# Tuning a nanobody against a Nocardioides thioesterase

The surface this nanobody covers is a mostly helical patch of a Nocardioides thioesterase, where acidic side chains lie among aromatic and aliphatic ones, with a beta strand alongside.

Target sequence: MSRAPSVTDLRALPASYTTEVTADLVDANGHLNVRHHVALHDEAGWAFFADLGFTPERIEEGRHNFFDLEHHVRYLAEARLGERLSVRHRLVARTSKALHLVSYLVNDSTDAVASTLEVVTLMVDLDTRRPVDHTAEEAAVLDARLAADRALGWDAGLSGVLGLRPARP

Starting nanobody: QVQLVESGGGLVQAGGSLRLSCTASGRTDGIRRFAWFRQAPGKEREFLATVGGLTGLAYYMDSVKGRFTISRDKGKNTVYLQMDSLKPEDTAVYYCTARERNGGIRRYWGQGTQVTVSS

Modelled complex:
Amino acid sequence: MSRAPSVTDLRALPASYTTEVTADLVDANGHLNVRHHVALHDEAGWAFFADLGFTPERIEEGRHNFFDLEHHVRYLAEARLGERLSVRHRLVARTSKALHLVSYLVNDSTDAVASTLEVVTLMVDLDTRRPVDHTAEEAAVLDARLAADRALGWDAGLSGVLGLRPARP
Amino acid sequence: QVQLVESGGGLVQAGGSLRLSCTASGRTDGIRRFAWFRQAPGKEREFLATVGGLTGLAYYMDSVKGRFTISRDKGKNTVYLQMDSLKPEDTAVYYCTARERNGGIRRYWGQGTQVTVSS
Repeated sequence: MSRAPSVTDLRALPASYTTEVTADLVDANGHLNVRHHVALHDEAGWAFFADLGFTPERIEEGRHNFFDLEHHVRYLAEARLGERLSVRHRLVARTSKALHLVSYLVNDSTDAVASTLEVVTLMVDLDTRRPVDHTAEEAAVLDARLAADRALGWDAGLSGVLGLRPARP
Repeated sequence: QVQLVESGGGLVQAGGSLRLSCTASGRTDGIRRFAWFRQAPGKEREFLATVGGLTGLAYYMDSVKGRFTISRDKGKNTVYLQMDSLKPEDTAVYYCTARERNGGIRRYWGQGTQVTVSS
């Protein structure tokens, strides 16, 4: 398992979402609850994909949507009430139907990576509930972002246990 | 399962305002997004706005942007639609929906609440 990227490296990615830790997100110790780490990653993913053209109206109008198959989460640093967070995303790989990416929750108040969520997600037709190929337009957008993210040159901090290939030998 | 109950519909004059509420009950911990739709007589159901259950990130169709505001009460699993500057063409049955995590494959619908805007 690779180390998480530095905050300096992660800031080369656009912030897909920014927020502040509010009282409803913390546990009794005043720290961001582990379940809210995952929920923030998930909801920030909507903003990331919306910026790529996978907008909420496409989904609400009965189009394709991403269906997560596997998550690998790492909890690396605390986020406390009132601290500022950003979520940044890096695409890693794509097949005709699937996407591998990492979501990074950065604590901008402490300059630390708070958590990472590595995702394998499948495109699904919401009506048939079956896996579908990315359309030509979808593939073009995803491949352009993949190329841009790959060009950054730093290690994505992958788990080594998730991927778009069949199960490990 | 999840049940959604809308309220706040009624009769209002053009230019007036209404606030719709939608309260979710049951196994609500998996809900990630809420949305409002409407359906006028003889028309297809129309998506209006959506809001993130945790982040509060909202999205609006152009037909209602600037007049309608979607919001939520984090502590009560309740979502609101504040409707201002109402027009007769806003007359419809308004439906609340909620979607679970993982892309919203599981969706829940309310029974709807009637809004009538008189000219």

Numbering runs sequentially along each chain, with no antibody scheme. All structures and changes in binding here are predictions, not measurements. Every mutation is in the nanobody, and each variant is compared with the parent sequence, meaning the best design so far.

## The loops around the acidic helix

Changing R to Y at position 32 (CDR1) and N to M at position 102 (CDR3) leaves predicted affinity about the same. The tyrosine trades a salt bridge with target D42 for glancing contact, and the methionine loses the asparagine's contact with target F67. Neither interaction seems essential in this background, and the parent sequence stays.

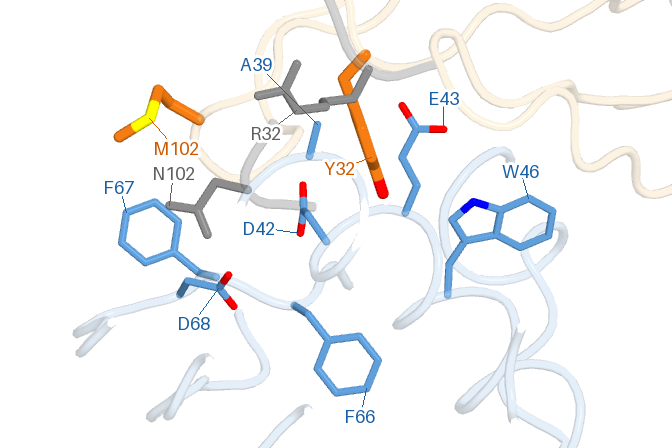
R to Y at 32 and N to M at 102 near target D42, E43, W46 and F67, with old side chains gray, new ones orange and target residues blue. Each close-up shows one of several predicted models, with close polar atoms joined by dashes; only those that persist from model to model count as bonds in the text.

With L to P at position 54 (CDR2), predicted binding hardly moves. Leucine fills a site formed by target L25, H36, A39 and L40, and its backbone hydrogen-bonds to E43. Proline lacks a backbone NH, loses that bond and no longer reaches L25 or H36. New hydrogen bonds, from binder T55 to target Y17 and binder L57 to target E43, may compensate. Leucine is kept.

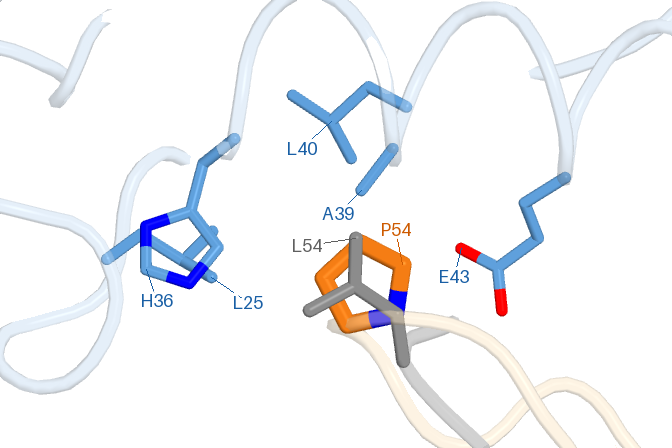
L to P at 54, beside target L25, H36, A39, L40 and E43.

G to D at position 52 (CDR2), together with R to Q at position 107 (CDR3), makes predicted binding far weaker, and the pair is dropped. Originally the glycine just brushes target E43, and the arginine target I59 and E60. The variant cannot be placed reliably, so its contacts are unknown. Adding an acid and removing a positive charge beside glutamates plausibly suits this surface poorly.

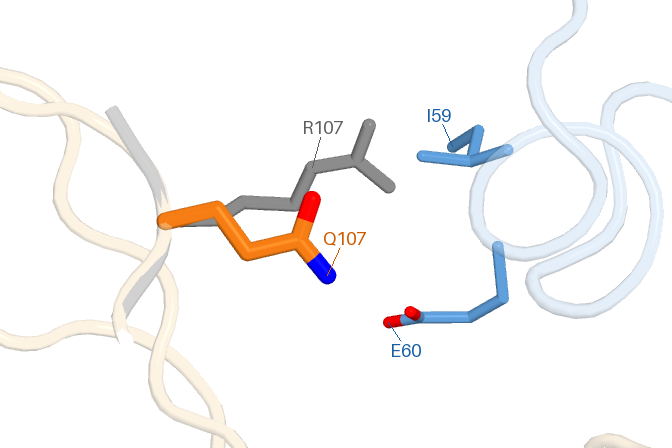
R to Q at 107 near target I59 and E60, with the variant laid onto the earlier pose.

Predicted affinity is essentially unchanged by L to M at position 57 (CDR2). Leucine only grazes target A47, whereas the flexible methionine settles against Y17, W46 and A47. The added contact brings no evident benefit, and the mutation is not kept.

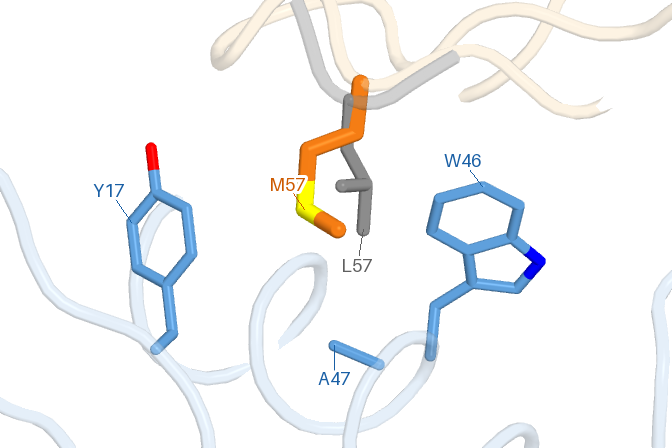
L to M at 57, with target Y17, W46 and A47.

Pairing G to N at position 53 (CDR2) with I to L at position 105 (CDR3) gives similar predicted binding. Residue 53 goes from skimming target E43 to making a backbone hydrogen bond with it, while residue 105 swaps target F67 for L126 and stays against R129. The starting design remains the parent sequence.

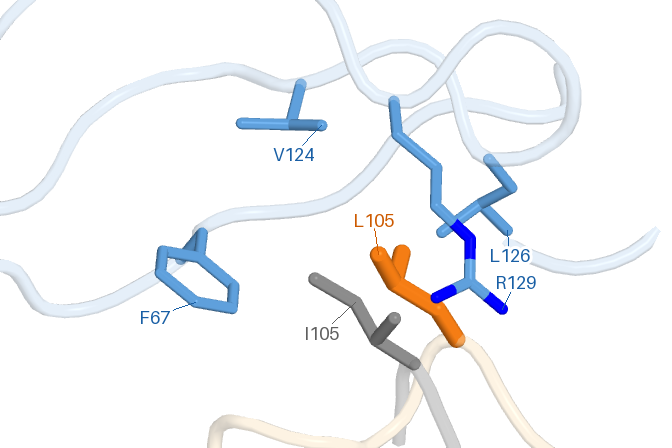
I to L at 105, among target F67, V124, L126 and R129.

## CDR1 and the surface around target D42 and W46

R to F at position 33 (CDR1) plus G to A at position 52 (CDR2) gives much higher predicted affinity. Arginine already rests on target W46, but phenylalanine covers both W46 and E43, and alanine firms up glycine's faint contact with E43. Binder N102 also gains contact with W46 and a backbone hydrogen bond to target D42, although binder R99 loses its salt bridge to target E60. A snugger fit over this helix probably explains the gain, though the credit cannot be divided. This variant becomes the parent sequence.

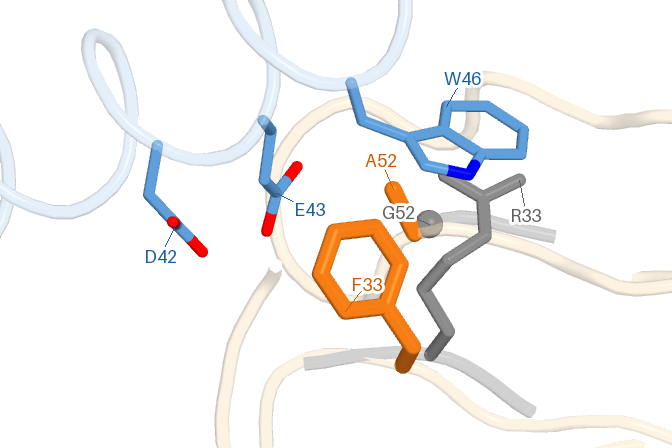
R to F at 33 and G to A at 52, facing target D42, E43 and W46.

Predicted binding is far weaker after R to H at position 32 and L to I at position 57. Arginine lies along target A39 and E43 and forms a salt bridge with D42, while histidine offers only a hydrogen bond to D42. Residue 57 keeps target Y17 but exchanges W46 for E43 and A44. The whole nanobody shifts, loosening contacts with target L25, P56 and E60. Neither mutation is retained.

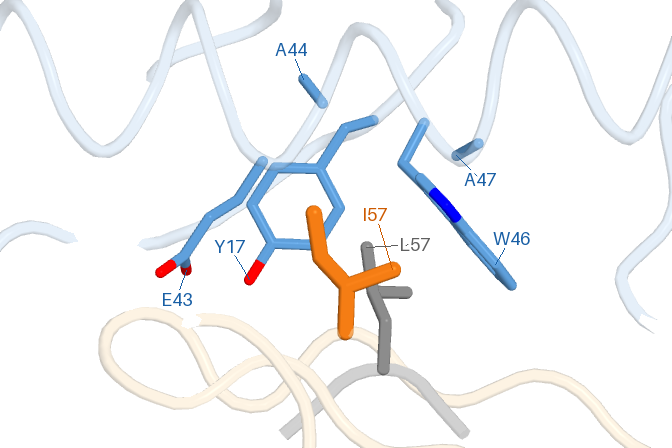
L to I at 57, near target Y17, E43, A44, W46 and A47.

On its own, R to H at position 32 also gives much lower predicted affinity, so it could account for the previous result. Histidine, shorter and mostly uncharged, again reduces the salt bridge to a hydrogen bond, and binder N102 loses its hold on target D42 and W46. Since tyrosine was tolerated in the first variant, arginine's value probably depends on the surrounding contacts. It stays.

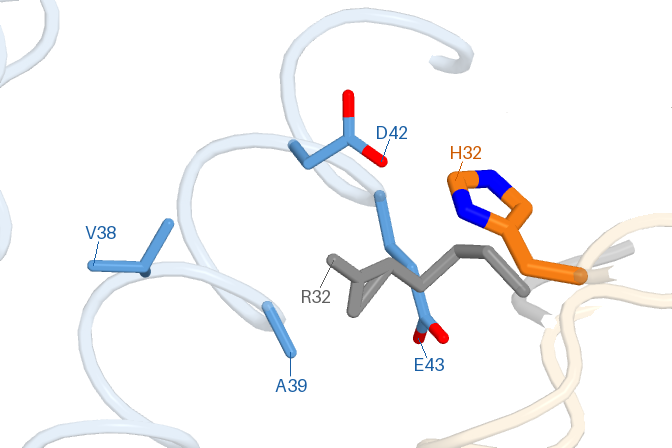
R to H at 32, beside target V38, A39, D42 and E43.

## CDR3, its neighbours and the target's strand

Two CDR3 mutations, G to Y at position 103 and I to V at position 105, leave predicted binding far weaker. Tyrosine leans on target F67, which glycine only skims, but the shorter valine loses F67 and scarcely reaches R129. The backbone bond from binder N102 to target D42 goes too, as does contact between binder F33 and target E43. The loop may be sitting differently, and the parent sequence stands.

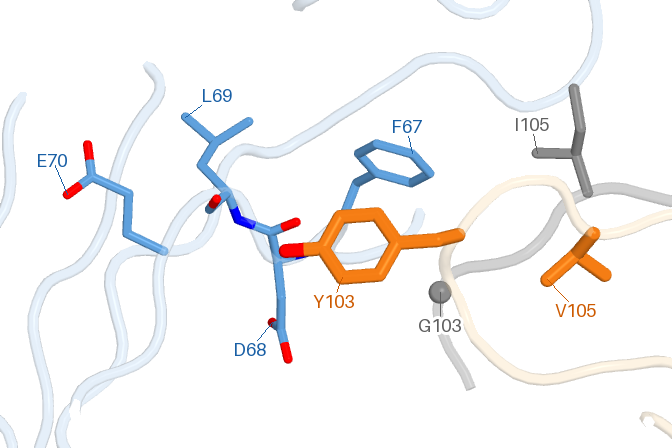
G to Y at 103 and I to V at 105 near target F67, D68, L69 and E70, with the old binder laid onto the new pose.

F to Y at position 33 with N to R at position 102 yields higher predicted affinity. Tyrosine keeps the ring against target E43 and W46 and adds hydrogen bonds to the side chain and backbone of D42. Arginine preserves the backbone bond to D42, stretches across target G45, W46 and F49, and forms a salt bridge with D68. Both offer a nonpolar body with a polar tip, which seems to suit a surface mixing rings and acids. Both enter the parent sequence.

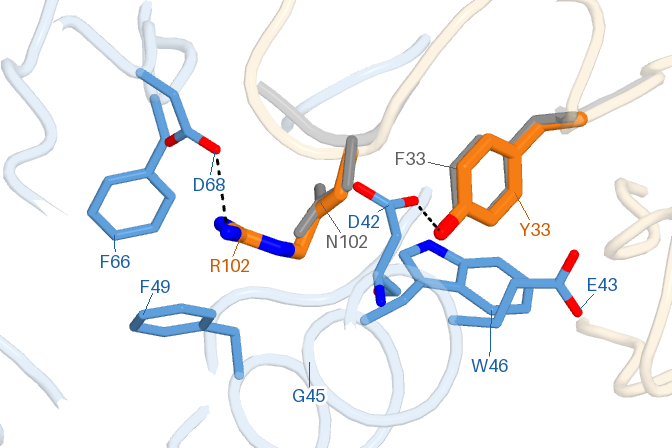
N to R at 102 and F to Y at 33, with target D42, E43, G45, W46, F49 and D68.

In this new background, R to H at position 32 and L to I at position 57 give weaker predicted binding. Histidine loses the salt bridge to target D42 and only brushes A39 and E43, while isoleucine keeps Y17 and W46 and adds A47. Binder R107 also lets go of target I59 and E60. Given its effect alone, histidine is the likelier cause. The pair is discarded.

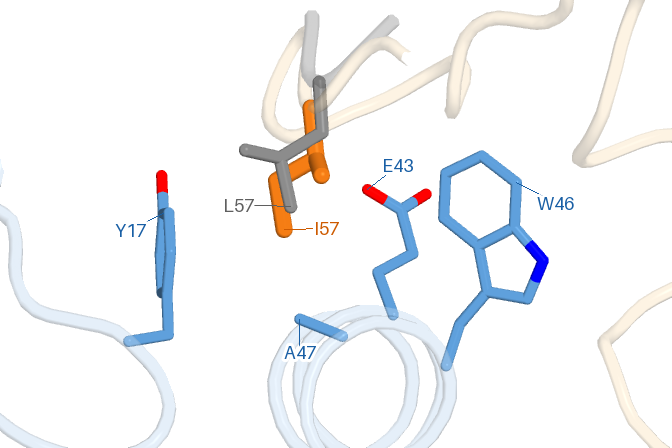
L to I at 57, against target Y17, E43, W46 and A47.

Predicted affinity is much lower with A to L at position 52 and R to K at position 99 (CDR3). Leucine touches target E43 and W46 as alanine does, but lysine keeps neither arginine's contact with target I59 nor its salt bridge to E60, regained in the current parent sequence. Binder R32 loses its bridge to target D42, and binder D62 approaches the like-charged target E57. Leucine's bulk may push the surfaces out of register, though the two mutations are not separated. Neither is kept.

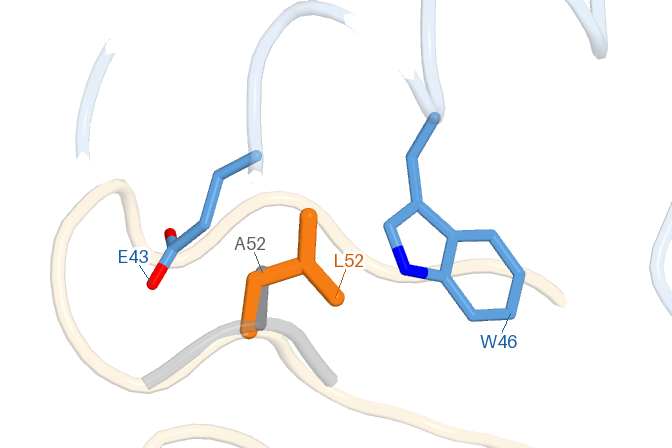
A to L at 52, next to target E43 and W46.

A single mutation, I to P at position 105, weakens predicted binding. Proline still meets target F67 and R129, but a backbone-to-backbone hydrogen bond between binder G103 and target D68 disappears. The rigid ring probably restricts how CDR3 lines up with the strand, and isoleucine remains.

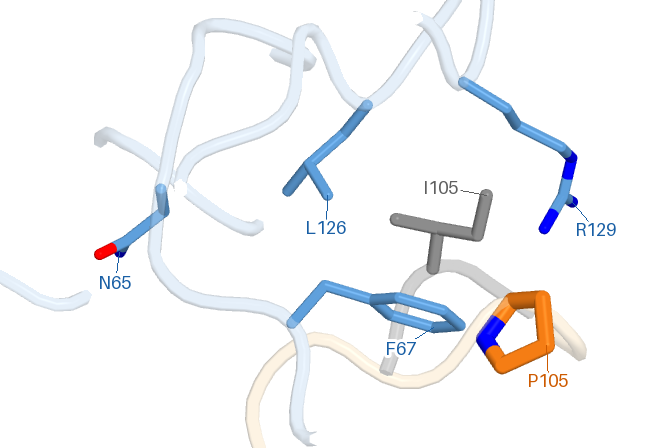
I to P at 105, near target N65, F67, L126 and R129.

## The central helix and the rim at target E60

Y to F at position 33 and L to I at position 54 make little difference to predicted affinity. Isoleucine reproduces leucine's contacts, while phenylalanine loses the hydrogen bonds to target D42. Binder R102 picks up a salt bridge to D42, perhaps compensating, and binder R99 loses its bridge to target E60. The hydroxyl looks dispensable here, but the parent sequence is unchanged.

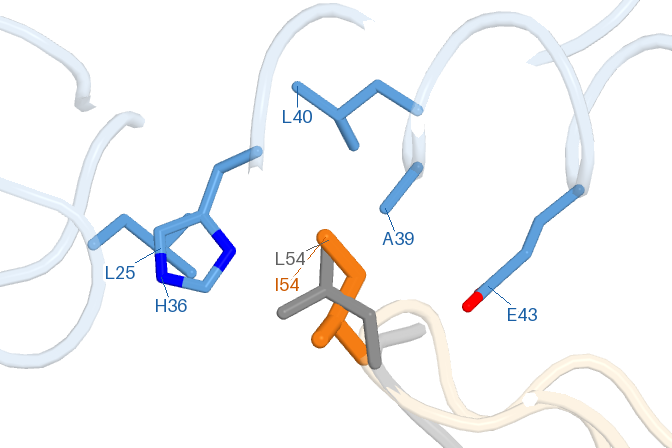
L to I at 54, with target L25, H36, A39, L40 and E43.

Combining R to G at position 32 with Y to R at position 33 results in weaker predicted binding. Glycine gives up the salt bridge to target D42 and nearly all other contact, and the new arginine touches only W46. Moving the positive charge one place along evidently does not replace the CDR1 grip on D42 and E43, so the variant is set aside.

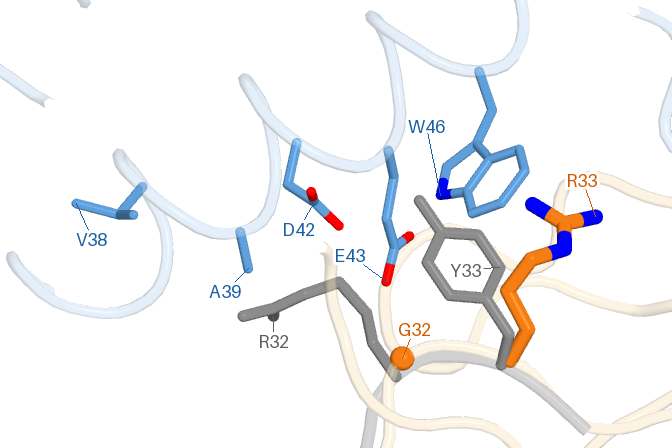
Y to R at 33 and R to G at 32, beside target V38, A39, D42, E43 and W46.

With Y to W at position 33 and T to V at position 55 (CDR2), predicted affinity is far lower. In the parent sequence, threonine rests against target Y17 and hydrogen-bonds to E43 through both side chain and backbone. Valine has no hydroxyl, and tryptophan may be too large for tyrosine's place over D42, E43 and W46. No dependable binding arrangement emerges, so both explanations are tentative. Neither mutation carries forward.

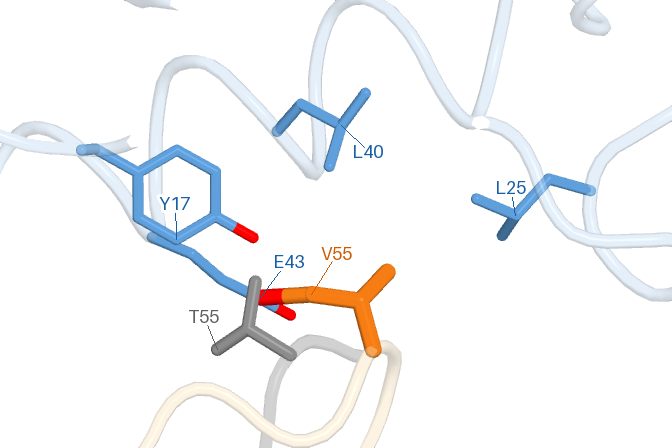
T to V at 55, near target Y17, L25, L40 and E43.

R to W at position 106 (CDR3) makes predicted binding stronger. Arginine has no lasting contact with the target, whereas tryptophan hydrogen-bonds to E60, presumably through its ring NH. Elsewhere, binder F47 gains target P56 and binder R102 lies against target D42, while binder Y59 loses a hydrogen bond to target E57. The stiffer side chain may simply present its donor more reliably. This mutation is kept.

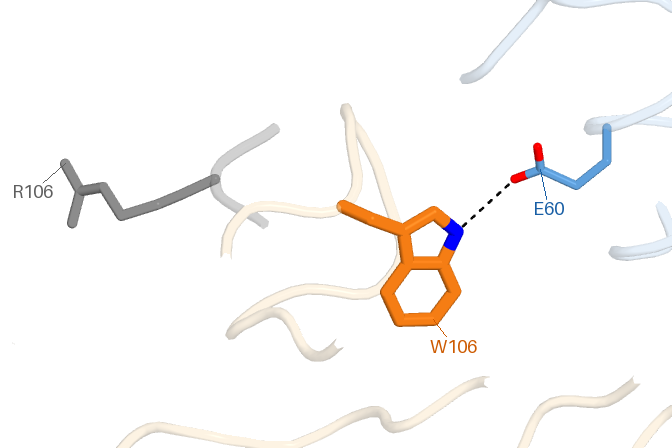
R to W at 106 beside target E60, with the old binder laid onto the new pose.

## The whole interface

The best design carries Y33, A52, R102 and W106. Its predicted affinity is far higher than the starting nanobody's, and its interface is modelled with confidence.

Final sequence: QVQLVESGGGLVQAGGSLRLSCTASGRTDGIRYFAWFRQAPGKEREFLATVAGLTGLAYYMDSVKGRFTISRDKGKNTVYLQMDSLKPEDTAVYYCTARERRGGIWRYWGQGTQVTVSS

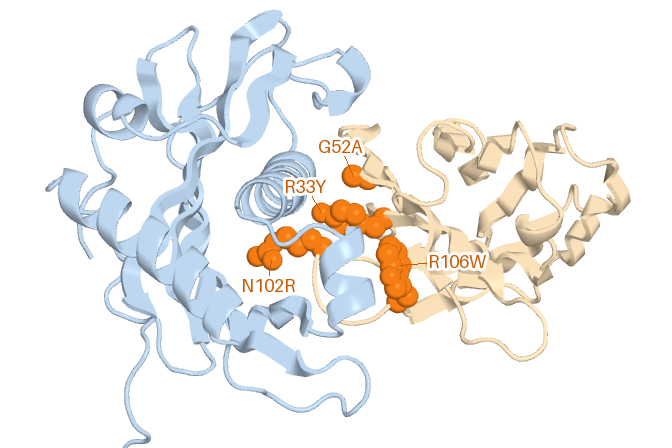
The final complex, with the target pale blue, the binder pale orange and side chains that differ from the start as orange spheres.

The predictions favor close coverage of target D42, E43 and W46, using arginine at binder position 32, tyrosine or phenylalanine at 33 and a small alanine at 52. Binder T55 hydrogen-bonds to target E43, while nonpolar residues fit at 54, by target L25, A39 and L40, and at 57, by target Y17. In CDR3, they favor arginine at 102 reaching target D68, a backbone free to pair with the strand, and tryptophan at 106 bonding to target E60. Framework residues F37, F47 and M61 cover the rim at target P56, E57 and E60.

The clearest things to avoid are histidine at 32 and proline at 105, each of which lowers predicted affinity alone. Aspartate or leucine at 52, tryptophan at 33, valine at 55 or 105, lysine at 99 and tyrosine at 103 are suspect too, although they appear only in paired mutations.